# Designing a minibinder for ribosomal RNA large subunit methyltransferase H

The target is bacterial ribosomal RNA large subunit methyltransferase H.

Target sequence: MKIKIISVGKAKNKHIIHMSNDYKNRIKHYTKLEEVVLKSGTNQFENEKILAHLKNDTGLVFALSEDGLSFGSNDFAKMISRVTDQISFIIGGPEGIGSEVKENCNQVIALSSMTFTHEMAQLFLLEQIYRAFTILQNKKYHK

Starting minibinder: MTDLEEAAKEILKNRPNKGLKPEGMLRFYLTVDDKPEYLRKKYSKKEIYDVIAKIAEEYEKSQ

Folding the sequences together gives this model.
């Protein structure tokens, strides 16, 4: 199994980068992890770049957006456990993910109904992916 | 009609699609969602994907 994270723009806060890198290293113990960081720009430019990446994606594709489906951590882990090939997660830029990108996904999911900055959303996604693997391995990290 | 085809039609009828294309939405609900686990034990992946394509096309024609 491989997890791909497609995001727009680089994280700038060194503390968020450090924490994100820690979770990435933990996740790589369980599965292959690929990152694609797309150049920021206008919302149209960003959405076109995302769509170009999705054109050849054969895995399951999830757009992160606060208007998406919510999951408990156990249900998120179960969903991940059922994928045998690839999952791709899309984190948009500050203006969000356009409807054209969303309609080409398999689902739109929410980390929370609250709005987060893109670099915080990435950090939280990474933490939840790691948590999902700890649940699947019956580790004590998830309570 | 098989129980797999019935489940696919039920999903398109009752699930919020949020502007998702029918084929993509069916792939999520039939391959990774919790509810239809018994179908994943009964049918092969190929059979599920064939039904997804068939039912998505029929749905689009009826809209």
């Amino acid at each position: 199994m491989k997890i791909k994270i497609i995001s727009v723009g680089k994280a700038k806060n060194k503390h968020i980068i450090h924490m994100s890198n820690d979770y990435k290293n933990r996740i790589k113990h369980y599965t292959k992890l690929e990152e694609v960081v797309l150049k920021s720009g206008t919302n149209q430019f960003e959405n076109e770049k995302i769509l170009a990446h999705l054109k050849n994606d054969t895995g399951l594709v999830f757009a992160l957006s606060e208007d998406g489906l919510s999951f408990g951590s156990n249900d998120f882990a179960k969903m991940i456990s059922r994928v045998t090939d690839q999952i791709s997660f899309i984190i948009g830029g500050p203006e969000g993910i356009g409807s054209e990108v969303k309609e080409n996904c398999n689902q739109v999911i929410a980390l929370s109904s609250m709005t987060f900055t893109h670099e915080m959303a990435q950090l939280f996604l990474l933490e939840q992916i790691y948590r999902a693997f700890t649940i699947l391995q019956n580790k004590k990290y998830h309570k | 009609m098989t129980d797999l085809e019935e489940a696919a039609k039920e999903i398109l009828k009752n699930r919020p699609n949020k502007g998702l294309k029918p084929e993509g939405m069916l792939r999520f609900y039939l391959t990774v969602d919790d509810k239809p686990e018994y179908l994943r034990k009964k049918y092969s992946k190929k059979e599920i994907y064939d039904v997804i394509a068939k039912i998505a096309e029929e749905y689009e024609k009826s809209q």

Every structure and binding outcome here is predicted by computation, not measured.

## The binder's helix 2 and the loop before it

What happens to binding when the starting design carries F28V?

Prediction: Binding probably deteriorates sharply. The binder's F28, on helix 2, lies against the target's F62, F71, M79, N106 and Q107. With valine, the model cannot place the binder reliably, perhaps because the smaller side chain leaves this largely hydrophobic patch uncovered.

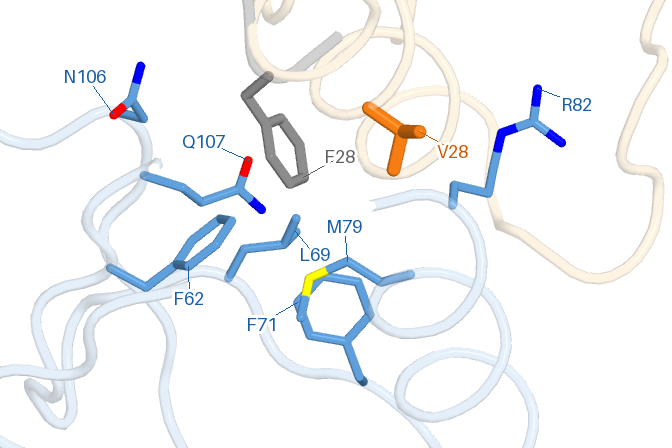
F28V near the target's F62, F71 and M79, with the old side chain gray, the new one orange and target residues blue. In every panel, a dashed line is a polar contact in that particular model; the text goes by what most predictions agree on, which may be fewer bonds.

Is a design with L20I and M25R better, worse or tied with the start?

Prediction: Better. In the loop, L20 rests on the target's Q107, whereas I20 also reaches N106 and V108. On helix 2, methionine and arginine at 25 both merely graze the target's N106. Elsewhere, the binder's K18 gains a hydrogen bond to the backbone of the target's D67. Isoleucine's broader fit may help, though the substitutions are not tested separately. This becomes the working design, the one that subsequent designs build on and are compared with.

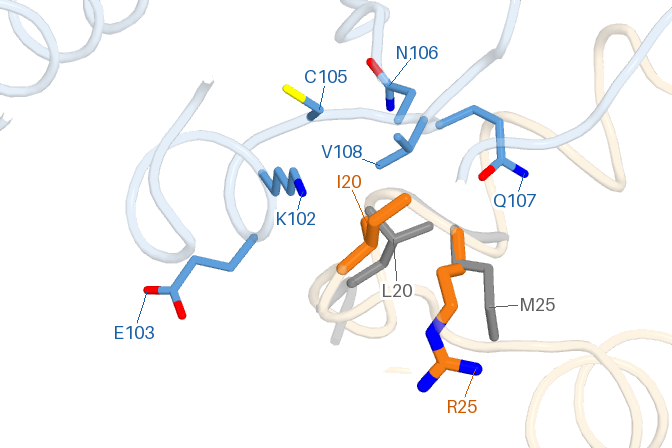
L20I and M25R beside the target's N106, Q107 and V108.

Does F28S weaken or strengthen the binder's grip?

Prediction: It weakens it greatly. The ring of F28 now covers the target's F62, L69, F71, N106 and Q107, and serine yields no dependable complex. As with valine, apparently nothing in this design makes up for the missing ring.

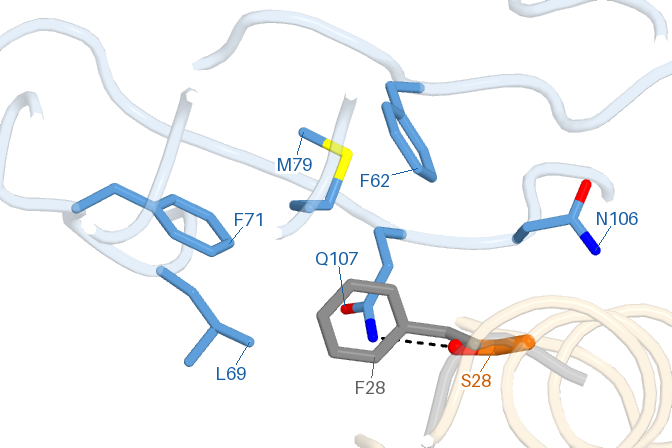
F28S among the target's F62, L69, F71 and Q107.

Would G19N, K21Y and D34E together bind more weakly or more strongly than the working design?

Prediction: Much more weakly, most likely. The binder's K21 pairs backbone to backbone with the target's E103 and hydrogen bonds to N104, while G19 sits lightly against the target's K102 and E103. Beyond helix 2, the binder's D34 forms a salt bridge with the target's R82. No clear binding arrangement survives. Losing a flexible glycine, or a lysine beside an acidic residue, could unsettle the loop, but no single cause is isolated.

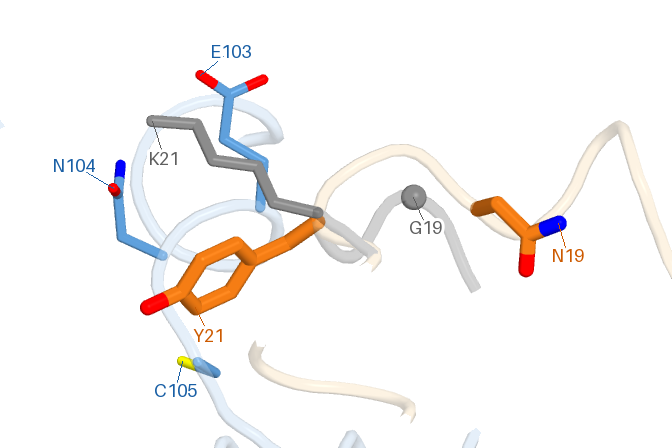
G19N and K21Y overlaid on the working design's pose, near the target's E103, N104 and C105.

Is the version with K18L, F28S and D33L a better binder than the working design?

Prediction: Yes, it is the better binder. L18 gives up lysine's hydrogen bond to the target's D67 and nestles against L69 and V108. L33 reaches the target's F71, where aspartate only brushed R82. S28 stays against the target's F62 and hydrogen bonds to Q107 and the backbone of N106. The binder's G19 also gains a backbone hydrogen bond with the target's E103.

Serine alone is predicted to cost a great deal, so context matters. The leucines plausibly take over the ring's hydrophobic work on the target's L69 and F71, leaving serine to serve the polar groups. All three substitutions enter the working design.

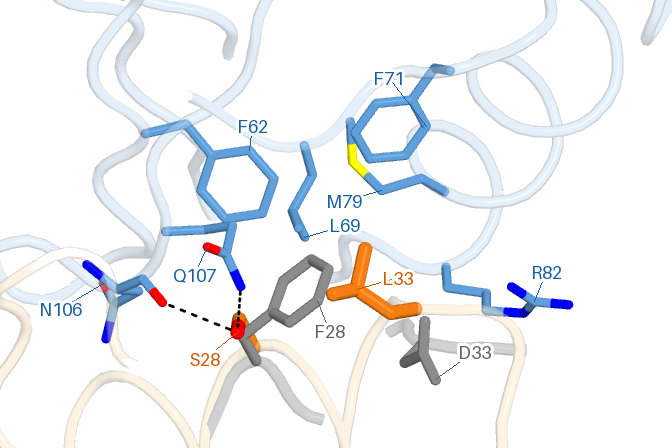
F28S and D33L with the target's F62, F71, N106 and Q107.

## Along helix 2 and its flanks

How does binding respond to R27I, V32T and L33I?

Prediction: It probably falls steeply. The binder's R27 hydrogen bonds to the backbone of the target's T58 and G59, V32 fits among the target's L60, M79, R82 and V83, and L33 touches its F71. The variant has no trustworthy docked position. Isoleucine cannot make arginine's side-chain hydrogen bonds, and threonine brings a hydroxyl into greasy surroundings, so several causes are possible.

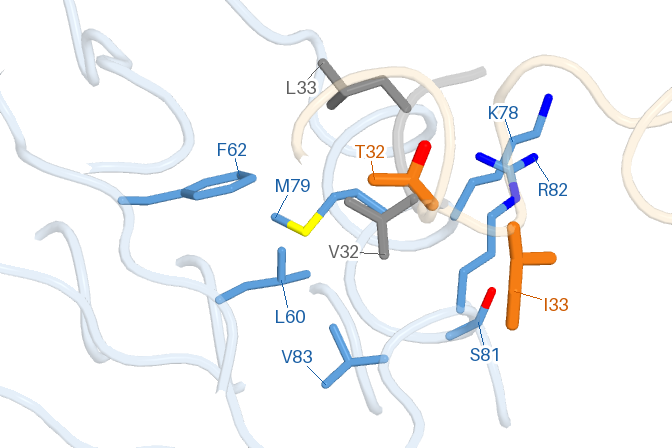
V32T and L33I overlaid on the working design's pose, near the target's L60, M79, R82 and V83.

Better, worse or a tie: where does R25Q belong?

Prediction: Worse, by a wide margin. The binder's R25 makes only glancing contact with the target's N106, yet with glutamine the model finds no convincing complex. The contacts do not explain this.

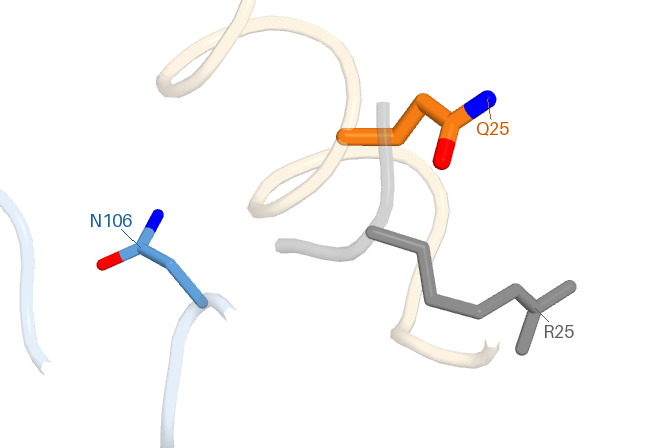
R25Q beside the target's N106.

Do I20L, L33V and R40Y loosen or tighten the binder's hold?

Prediction: They loosen it considerably, and the binder's placement becomes uncertain. I20 spans the target's N106 to V108, L33 meets its F71, and R40, on helix 3, leans on its like-charged R82. Leucine at 20 had a narrower footprint in the starting design, and valine at 33 may be too short, but tyrosine could also be responsible.

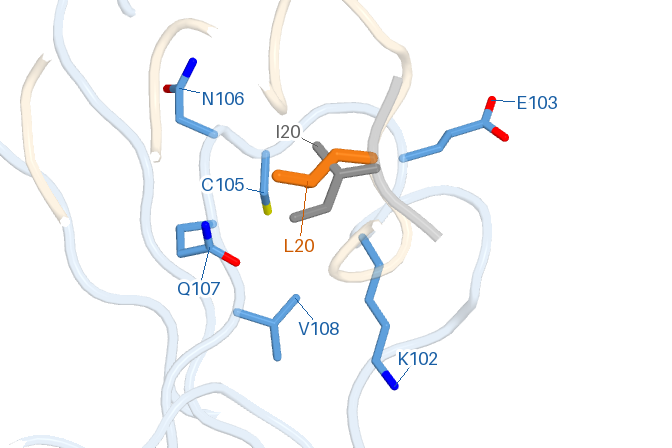
I20L overlaid on the working design's pose, near the target's N106, Q107 and V108.

Would a design with E23K and S28F bind more weakly or more strongly?

Prediction: Far more weakly, most likely. F28 regains the target's F71 and M79 but forfeits serine's hydrogen bonds. The binder's G19 loses its backbone bond to the target's E103, and V32 no longer nestles against the target's R82 and V83. The ring may shift the binder now that the leucines are present. Neither residue at binder position 23 touches the target steadily, although the charge reversal could still contribute.

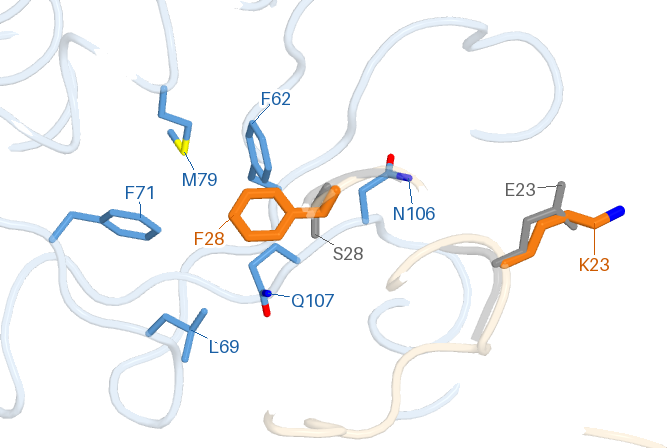
E23K and S28F, with the target's F62, F71, M79 and Q107.

Do I20L and Y29D make a better binder than the working design?

Prediction: No, a much poorer one, with no reliable bound structure. Again the binder loses the isoleucine that lies along the target's N106 to V108. Y29 only skims the target's L69 and Q107, but aspartate would put a charge near that leucine. Either change might be to blame.

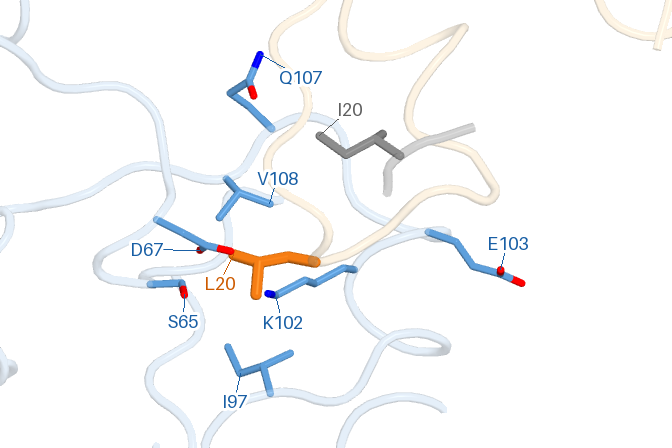
I20L overlaid on the working design's pose, near the target's E103, Q107 and V108.

What becomes of binding with S28D and D34Q?

Prediction: It probably deteriorates severely, and the model settles on no complex. Aspartate replaces the binder's hydrogen-bonding serine with a charge beside the target's F62, where shedding water is likely costly. Glutamine at 34 removes an unfavorable pairing with the target's D75, but also the salt bridge to R82.

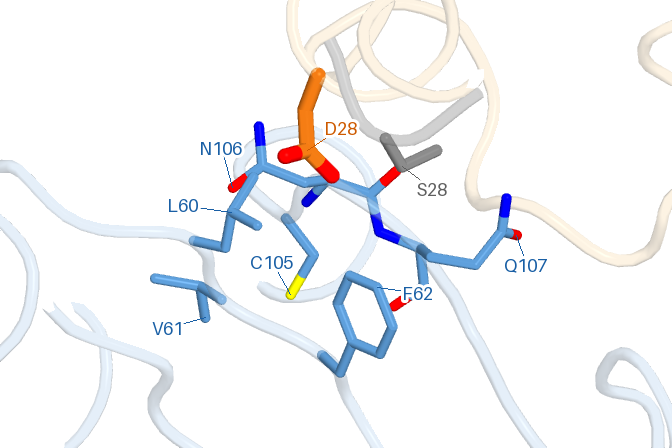
S28D overlaid on the working design's pose, near the target's F62, N106 and Q107.

Is the combination of I20V, S28F and E37D better, worse or level?

Prediction: Worse. The smaller V20 loses the target's V108, and D37, on helix 3, lacks glutamate's salt bridge to the target's R82. F28 covers more hydrophobic surface, but serine's hydrogen bonds disappear and the binder's V32 again loses its fit against the target's R82 and V83. New contacts, including the binder's P16 on the target's L69, evidently do not compensate.

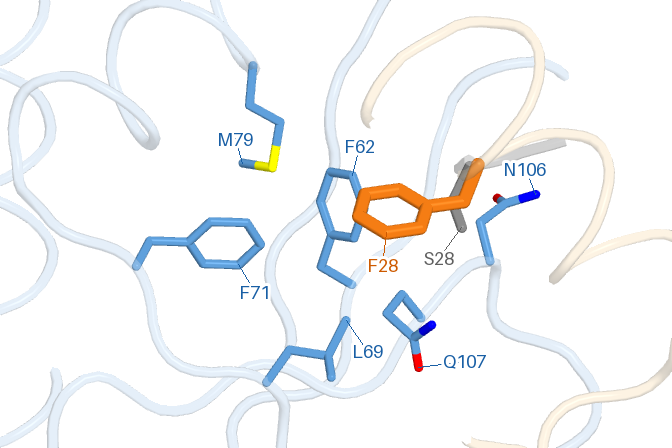
S28F among the target's F62, L69, F71 and M79.

## Helix 3 and the target's R82

Does R40K weaken or strengthen the grip?

Prediction: It strengthens it. The binder's R40 presses its positive charge close to the target's R82, whereas K40 hydrogen bonds to that residue's backbone. Lysine is also positive, so the advantage probably lies in where its slimmer tip sits. The binder's P16, L33 and P36 gain contacts with the target's L69, M79 and R82, respectively. The binder's D34 loses both its salt bridge to R82 and its closeness to the target's acidic D75. K40 joins the working design.

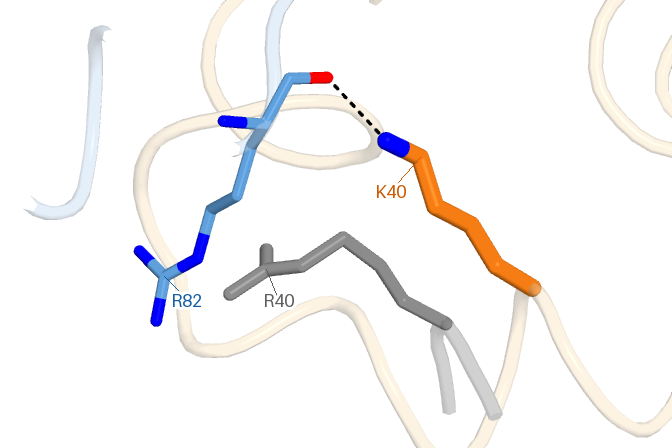
R40K beside the target's R82.

## Around the target's L69 and F71

Would P16I and L33D give weaker or stronger binding than the working design?

Prediction: Much weaker, most likely, with no credible docking. The binder's P16 rests on the target's L69, and L33 now lies against its F71, M79 and Q107. Aspartate, though present in the starting design, may suit this patch poorly once F28 is gone. Removing proline could also relax the loop.

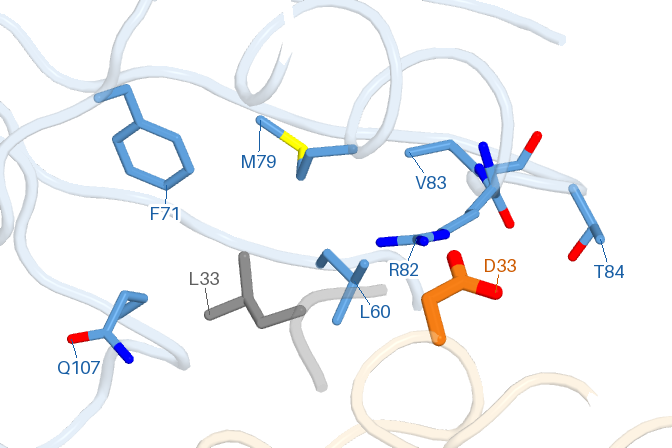
L33D overlaid on the working design's pose, near the target's F71, M79 and Q107.

Is the design carrying L18D, K21Y and L33I the better binder?

Prediction: No, it is far poorer, and its position on the target is unresolved. Aspartate puts a charge where L18 meets the target's L69 and V108. Tyrosine replaces the lysine that engages the target's E103 and N104, and isoleucine changes the shape offered to its F71 and M79. Their separate effects are unknown.

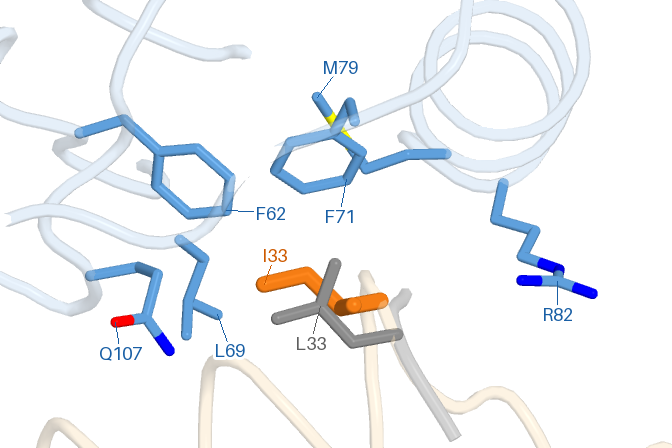
L33I overlaid on the working design's pose, near the target's F71, M79 and Q107.

What happens to binding with Y29Q and T31S?

Prediction: It probably declines drastically, leaving no well-defined complex. The binder's Y29 now leans on the target's L69, while T31 hardly reaches its L60 and R82. Both replacements reduce nonpolar surface, and losing the ring seems the likelier cause, though it is not isolated.

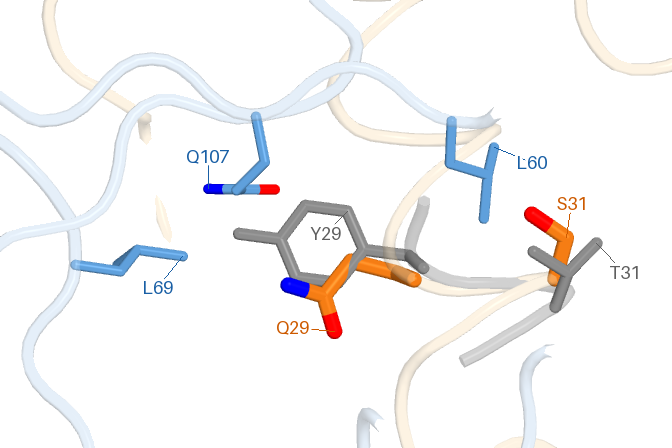
Y29Q and T31S near the target's L60, L69 and Q107.

Would you label E23Y better, worse or a tie?

Prediction: Far worse. The binder's E23, on helix 2, has no lasting contact with the target, yet tyrosine leaves the model without a firm placement. The contacts offer no explanation, and the result means E23K may have mattered when paired with S28F.

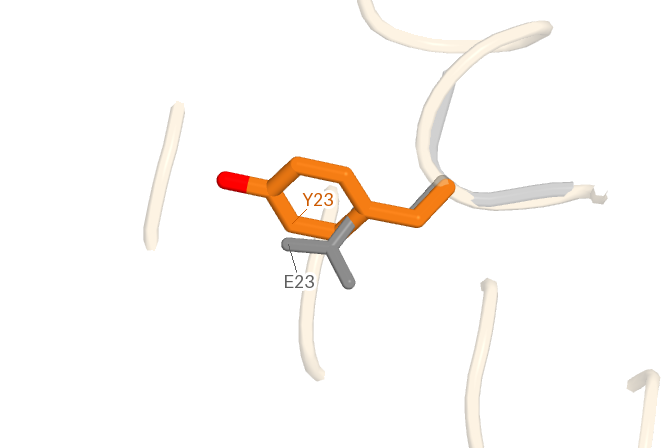
E23Y overlaid on the working design's pose, with no target residue close enough to draw.

## The interface as a whole

The best design carries K18L, L20I, M25R, F28S, D33L and R40K. It is predicted to bind far better than the start, and its interface is modelled with confidence.

Final sequence: MTDLEEAAKEILKNRPNLGIKPEGRLRSYLTVLDKPEYLKKKYSKKEIYDVIAKIAEEYEKSQ

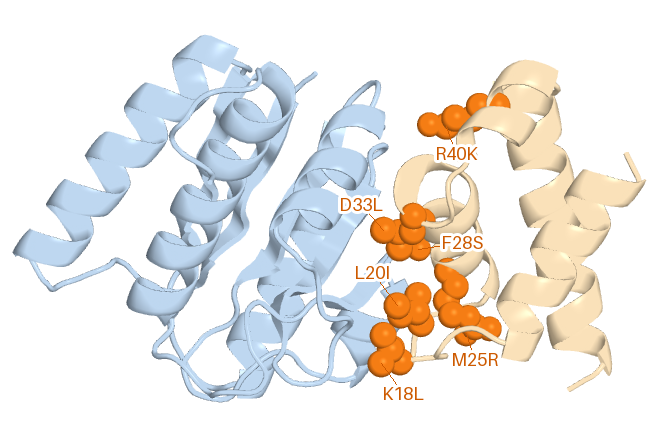
The final complex, with the target pale blue, the binder pale orange and side chains that differ from the start as orange spheres.

The predictions favor hydrophobic coverage shared across the binder: P16, L18 and Y29 on the target's L69, I20 reaching its V108, and V32 and L33 on the patch formed by its L60, F71, M79 and V83. With both leucines present, they favor a small, neutral hydrogen bonder, serine, at binder position 28, facing the target's N106 and Q107. Without the leucines, they favor phenylalanine there.

Around this core, the favored design makes polar contacts, many with the target's backbone. The binder's G19 and K21 pair with the target's E103, G24 bonds to its N106, and R27 to its T58 and G59. The target's R82 takes a salt bridge from the binder's E37 and a backbone hydrogen bond from K40, where lysine is preferred to arginine. The binder's K45 pairs with the target's D85.

The predictions argue against aspartate at binder positions 18, 28, 29 and 33 in this arrangement, and against swapping I20 or L33 for similar hydrophobic residues, though those changes were only tried in combination. They also favor keeping the binder's E23 and R25, which hardly meet the target yet are each costly to replace in the designs that test them alone.